Shaping a nanobody loop against a Lactococcus DUF4176 protein

A tyrosine flanked by two leucines lies on a strand of the target, a DUF4176 domain-containing protein from Lactococcus. The site around it combines hydrophobic strand residues with loops rich in glutamate, serine and glycine. The binder is a nanobody, numbered sequentially along its chain rather than by an antibody scheme. All structures here are predicted, and each verdict on binding is computed from them rather than measured.

Target sequence: MSSEEKKLNYLALGSVILLEGGEKRLMIIGRKQISSESKKEFDYAGVLFPEGYQSSENLYLFNHADIQSIFQLGLVDNEELDYQSVLSE

Starting nanobody: EVQLVESGGGVVQPGGSLRLSCAASGFTFSRVRMYWYRQAAGIERELIASITKDGDTDYADSVKGRFTISRDNSENTMYLQMNSLRAEDTGLYYCVKGVANSEVVGRDDNFLHWGQGTLVTVSS

In silico complex, binder last:
Amino acid sequence: MSSEEKKLNYLALGSVILLEGGEKRLMIIGRKQISSESKKEFDYAGVLFPEGYQSSENLYLFNHADIQSIFQLGLVDNEELDYQSVLSE
Amino acid sequence: EVQLVESGGGVVQPGGSLRLSCAASGFTFSRVRMYWYRQAAGIERELIASITKDGDTDYADSVKGRFTISRDNSENTMYLQMNSLRAEDTGLYYCVKGVANSEVVGRDDNFLHWGQGTLVTVSS
């Protein structure tokens, strides 16, 4: 038996979600992001779904606690599980 | 349907004060971040203040110490208290609805909902 299981502390890239109070869904493209304006760290950066990345003016920073609904989880393979350890540092 | 109605704009002398109000309907006001933007003639819209659903505030350097954003979730209303007004504060002031406690990078009108604006004129 493995003595340790990796946990998902962050949603995988490509996950599609809806924020509380929002009308348009977002696709997650980044984790553990720091806003240059507020200097605050956010769990995620996202772009509008299905529009995707269009410019730096279309990025949304948010935290896991603000997610109301998850429509699709992104790919979770061994590379993602390994990277989850980096995100948890 | 999201509706944002600003009021309280007007003509005021330098050094004066105004209080703007934004009445909100068509969404759960207490669950979203709200903003005040302003636009002077010939200039792009400027974010001047924001308030999270939890009451945390942030201000542009140009208004810090003079303007105070607040919200009353029981009345679905956001306010902007403007003190020590200057000529450069002249412009159209917009109430803007955000989403949760998210931060928008840049000026993405597809995510934000905008009111019609209320005009503030600071002149002697």
């Amino acid at each position: 038996m493995s003595s340790e299981e990796k946990k998902l502390n962050y949603l995988a890239l490509g996950s599609v979600i809806l924020l509380e109070g929002g009308e348009k869904r977002l696709m997650i493209i980044g984790r553990k992001q720091i806003s240059s304006e507020s200097k605050k760290e956010f769990d995620y950066a996202g772009v509008l779904f299905p529009e995707g990345y269009q410019s730096s003016e279309n990025l949304y920073l948010f935290n896991h606690a603000d997610i109301q609904s998850i429509f699709q989880l992104g790919l979770v393979d061994n590379e993602e599980l390994d990277y989850q350890s980096v995100l948890s540092e | 349907e999201v509706q944002l109605v600003e009021s309280g704009g007007g003509v005021v002398q330098p050094g004066g004060s105004l209080r703007l109000s934004c009445a909100a309907s068509g969404f759960t006001f207490s669950r979203v971040r709200m903003y005040w933007y302003r636009q002077a003639a010939g200039i792009e819209r400027e974010l001047i203040a924001s308030i999270t659903k939890d009451g945390d505030t942030d201000y542009a350097d140009s208004v810090k110490g003079r303007f105070t954003i607040s919200r009353d979730n029981s009345e679905n209303t956001m306010y902007l208290q403007m003190n020590s007004l200057r000529a450069e504060d002249t412009g159209l002031y917009y109430c803007v609805k955000g989403v949760a406690n998210s931060e928008v990078v840049g000026r993405d009108d597809n995510f934000l909902h905008w009111g019609q604006g209320t005009l503030v004129t600071v002149s002697s």

Each mutant is compared with the baseline, the best design up to that point. The substitutions all lie in the binder's third complementarity-determining region, CDR3.

A100Y replaces an alanine whose partners are unknown, since the starting nanobody cannot be placed reliably on the target. If this substitution is introduced, binding is predicted to weaken. The mutant has no dependable placement either, so contacts offer no explanation.

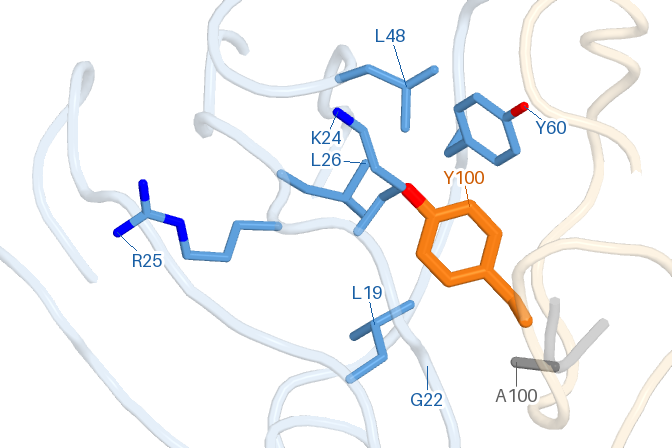
A100Y, with the old binder laid onto the new pose, shows the old side chain in gray, the new in orange and target residues, including K24, L26 and Y60, in blue. Throughout, dashed lines are the polar contacts of just the one model drawn; the description keeps to bonds found in a majority of the models.

S102A removes a hydroxyl from the same unplaced loop. Modelled engagement of the target intensifies, and the mutant becomes the baseline. The nanobody now settles into a defined position, with A102 grazing target L19, L61, F62 and D66. These mostly hydrophobic surroundings probably suit a methyl group better than a hydroxyl that must shed water.

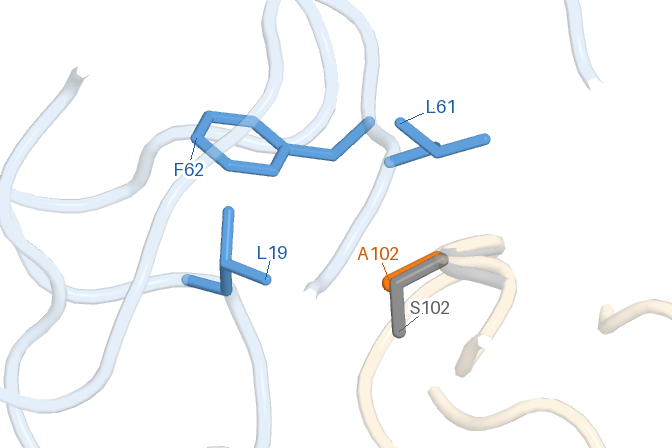
S102A is shown beside target L19, L61 and F62.

F111L changes an aromatic residue that rests against target L26 and Y60. The variant is expected to leave the binder about as able to bind, and is not kept. Leucine retains both partners and adds target K24 and L48, while binder D108 gains a backbone hydrogen bond with target E57. A ring appears dispensable on this baseline.

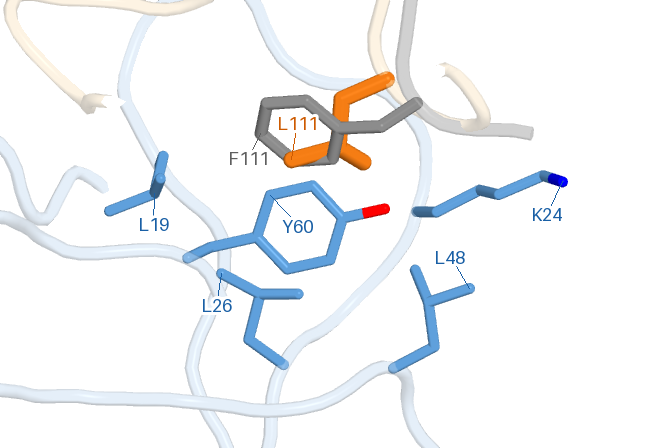
F111L is shown with target K24, L26, L48 and Y60.

H113K replaces a histidine that only brushes target E23. With this substitution the modelled complex holds much as before, and the baseline stands. Lysine forms a salt bridge with E23, but an ion pair may bring little net gain when water competes for both charges.

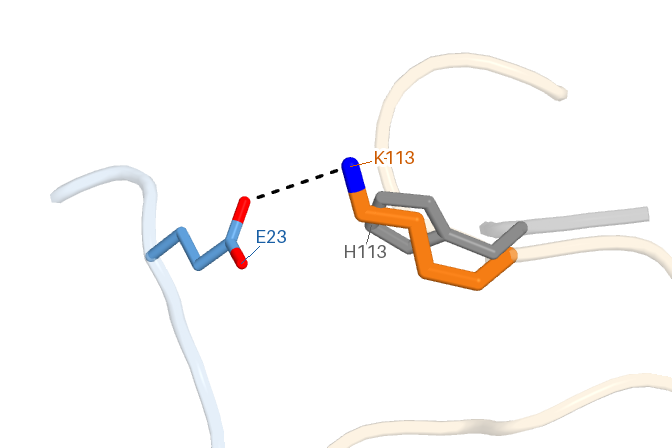
H113K is shown beside target E23.

A100R alters an alanine that now lies against target E20 and D66 and shares a backbone hydrogen bond with E20. If arginine is introduced, binding is predicted to weaken greatly, and no reliable placement remains. Since tyrosine also fares poorly, the position probably has little room for bulk, even with acidic neighbours to attract a positive charge.

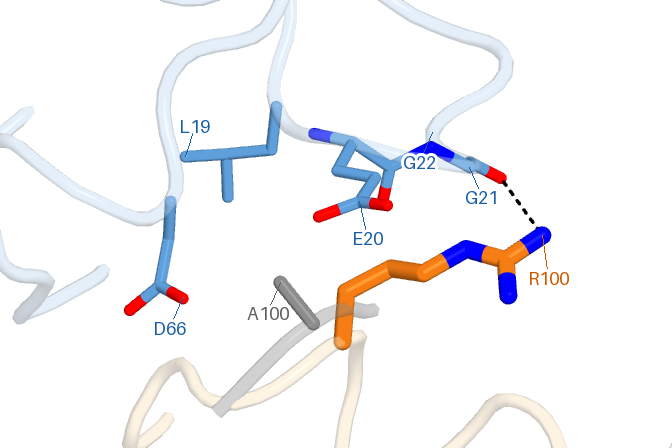
A100R is shown near target L19, E20 and D66.

V105K replaces a valine that contacts target L59 and L61 and bonds to L59 backbone to backbone. Computed engagement persists almost unchanged, and valine stays. Lysine preserves the hydrogen bond and leans on target E57 instead of the leucines, perhaps an even trade.

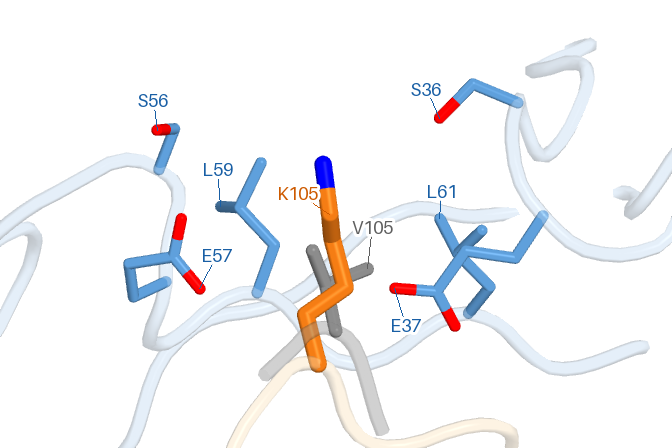
V105K is shown with target E57, L59 and L61.

V105P exchanges that same valine, with its leucine contacts, for a cyclic residue. The variant is predicted to leave the binder far better able to bind, and it joins S102A in the baseline. Proline lacks the hydrogen bond to L59 but lies along target E57, N58, L59 and Y60. Elsewhere, binder D58, N110 and F111 gain contact with target S38, K24 and G22, respectively, while binder K53, K97 and V99 lose their links to target E20, G21 and G22. By restricting the backbone, the ring may hold CDR3 in a shape that seats the whole nanobody more favorably.

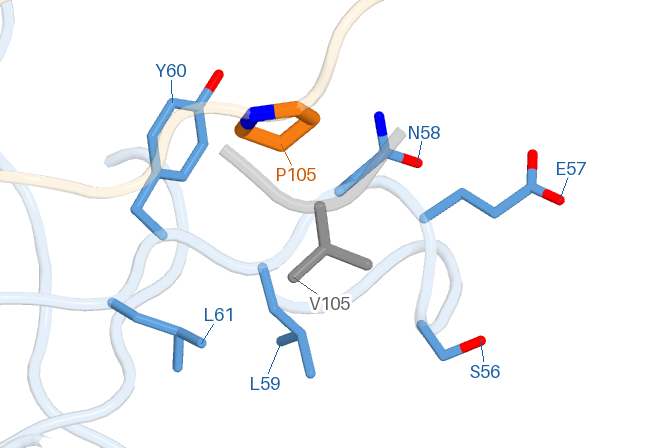
V105P is shown along target residues S56 to L61.

R107P places a proline where arginine has no consistent target partner. Owing to this substitution, the modelled complex weakens, so arginine remains. Proline finds no regular partner either, leaving the contacts uninformative; it may constrain the loop unfavorably here.

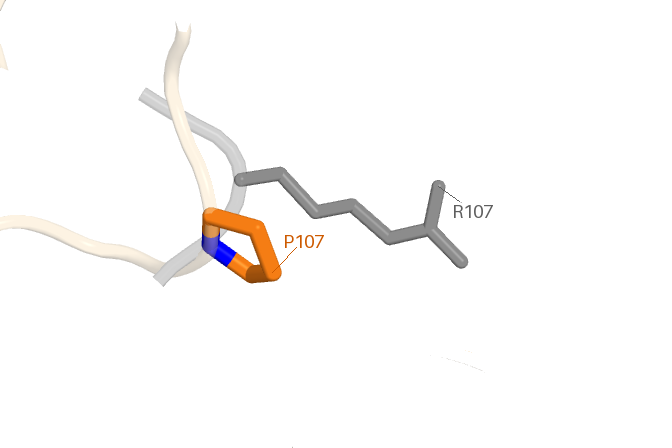
R107P is shown with no target residue near enough to draw.

N101G removes the side chain from a residue whose backbone hydrogen-bonds to target D66. If it is introduced, predicted binding falls sharply. The bond survives, although binder D58 parts from target S38. The flexibility of glycine plausibly makes the bound loop shape costlier to adopt.

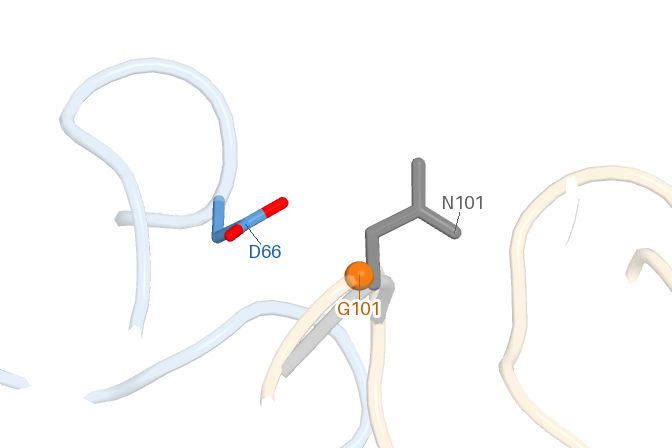
N101G is shown beside target D66.

F111I replaces a ring that now touches target G22, K24, L26, L48 and Y60. Predicted engagement wanes. Isoleucine reaches only L48 and Y60. Binder K97, V99 and A100 regain links to the target's E20 to G22 loop, while binder D58 and N110 lose target S38 and K24. Given that leucine is tolerated on the earlier baseline, branching close to the backbone may be the difficulty.

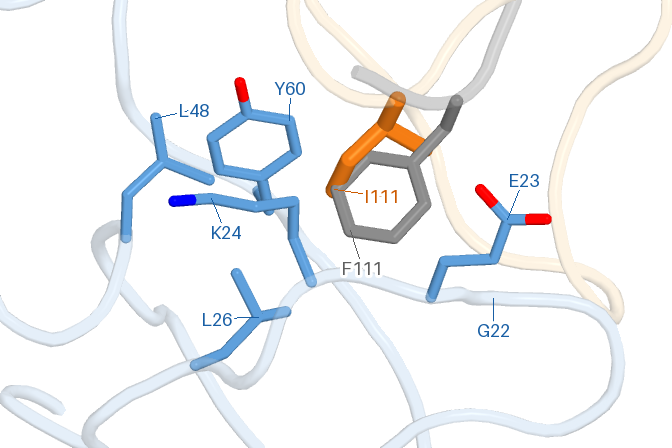
F111I is shown with target G22, K24, L26, L48 and Y60.

F111Q puts a polar amide into the patch covered by that ring. The variant is expected to leave the binder less able to bind. Glutamine contacts target K24 and Y60 and hydrogen-bonds to Y60 and the backbone of E23 and K24, and binder A100 recovers its backbone bond with target E20. These bonds apparently cannot repay the lost hydrophobic contact with target L26 and L48.

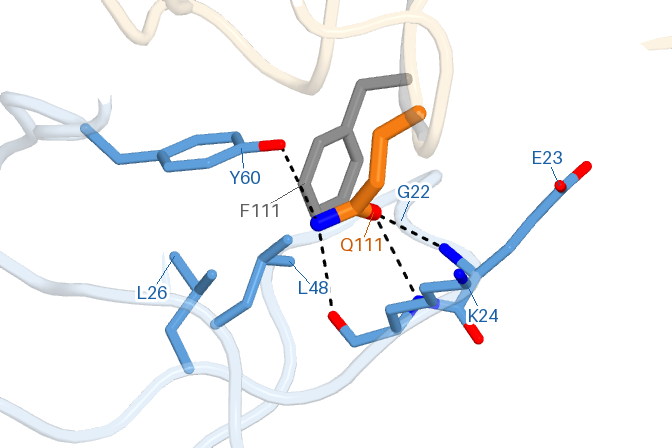
F111Q is shown with target E23, K24, L26, L48 and Y60.

E103I replaces a glutamate that hydrogen-bonds to target S35 and S38, rests on F42 and pairs with the L61 backbone, close to the like charge of E37. Owing to this substitution, the computed complex weakens. Isoleucine keeps the backbone pairing and contacts F42 and L61, but cannot bond to the serines. Those bonds seem to outweigh any relief from charge repulsion.

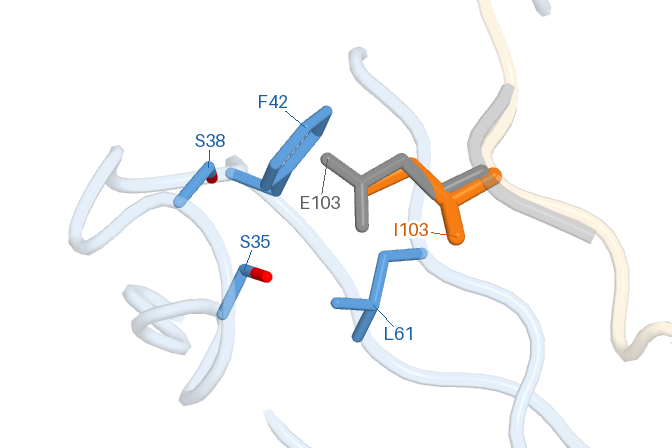
E103I is shown with target S35, S38, F42 and L61.

P105Y substitutes an aromatic residue for the proline lying along target E57 to Y60. If it is introduced, binding is predicted to weaken greatly. Tyrosine contacts target S35, E37, L59 and L61, hydrogen-bonds to S35 and the S36 backbone, and restores the L59 backbone bond. Binder R31 meets target E20, and binder K53 forms salt bridges with E20 and D66, but binder D58, N101 and N110 lose target S38, D66 and K24. The new interactions probably come at the expense of the loop shape that proline supports.

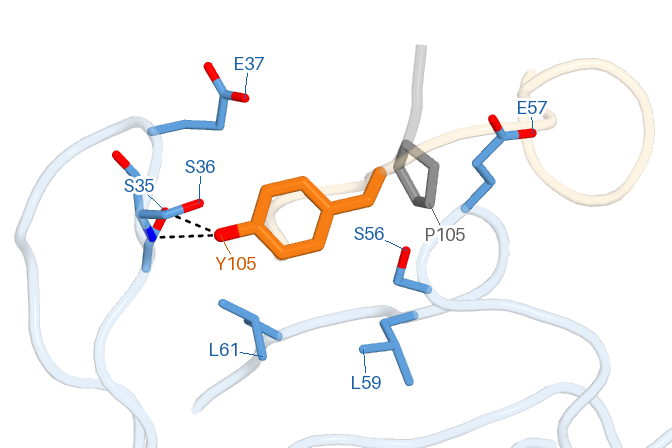
P105Y is shown with target S35, S36, E37, L59 and L61.

N110V changes an asparagine that sits against target K24 and L48. Modelled engagement intensifies, and the substitution enters the baseline. Valine has the same partners, so the gain may reflect a better chemical match to the leucine and the aliphatic stem of the lysine.

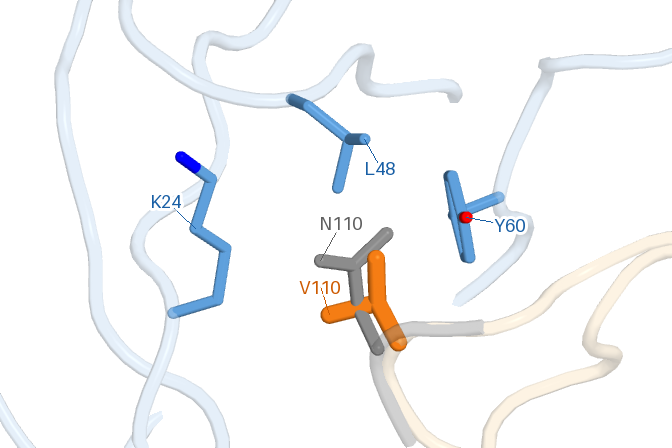
N110V is shown with target K24, L48 and Y60.

P105A reduces the proline spanning target E57 to Y60 to an alanine. The variant is predicted to leave the binder far less able to bind. Alanine rests only on E57, though the L59 backbone bond returns, and binder D58 and F111 lose target S38 and G22. This suggests that proline contributes through its shape and rigidity, which small size alone cannot supply.

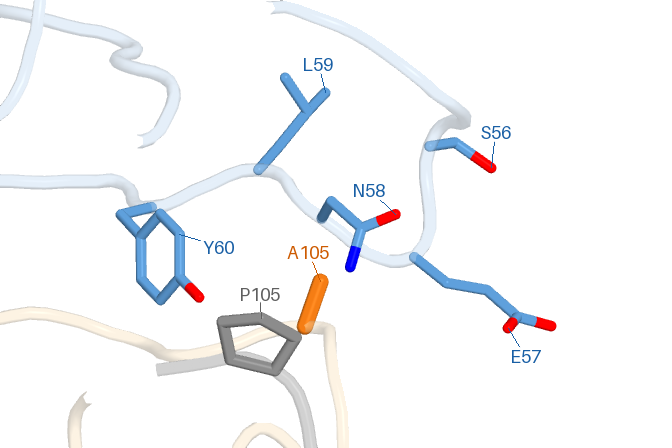
P105A is shown along target residues S56 to Y60.

A102M lengthens the alanine that lightly touches target L19, L61, F62 and D66. Owing to this substitution, the modelled complex weakens greatly. Methionine presses against target L19, Y60 and F62, and binder V99 regains target G22, but binder D58 and F111 again lose S38 and G22. Although hydrophobic, the longer side chain probably wedges the loop out of position.

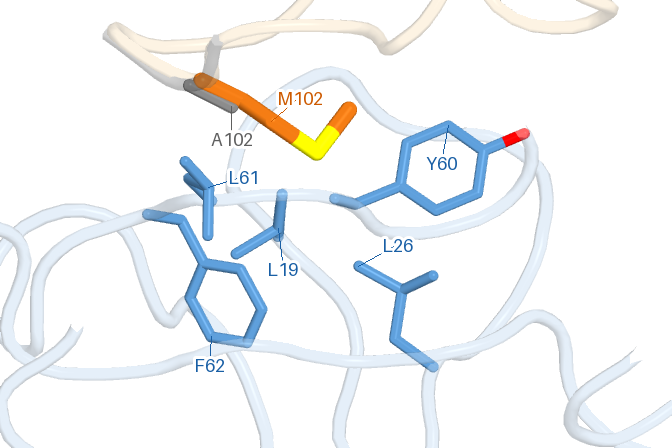
A102M is shown with target L19, Y60, L61 and F62.

The best design overall carries S102A, V105P and N110V. It is predicted to bind far better than the starting nanobody, with a confidently modelled interface.

Final nanobody: EVQLVESGGGVVQPGGSLRLSCAASGFTFSRVRMYWYRQAAGIERELIASITKDGDTDYADSVKGRFTISRDNSENTMYLQMNSLRAEDTGLYYCVKGVANAEVPGRDDVFLHWGQGTLVTVSS

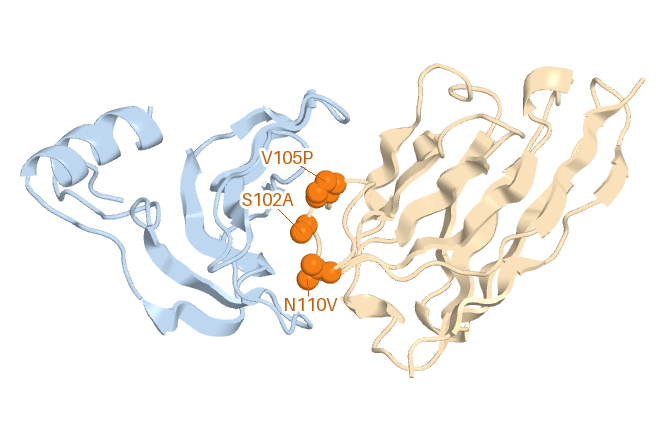
The final complex is shown with the target in pale blue, the binder in pale orange and the side chains changed by S102A, V105P and N110V as orange spheres.

The predictions favor an interface carried by CDR3, with binder V104, P105, D108 and F111 gathered around target Y60. In the binder, they prefer small alanines at 100 and 102, proline at 105, and a glutamate at 103 that can bond to target S35 and S38. Hydrophobic residues suit the patch around target K24, L26 and L48: valine at 110, and phenylalanine or possibly leucine at 111. Salt bridges from binder R31 and R107 to target E20 and E57 also appear in the final model, though their contribution is not isolated. The predictions disfavor bulk at 100 or 102, glycine at 101, isoleucine at 103, loss of proline at 105, proline at 107, and isoleucine or glutamine at 111. Overall, they appear to reward loop shape and close nonpolar fit more than additional hydrogen bonds or salt bridges.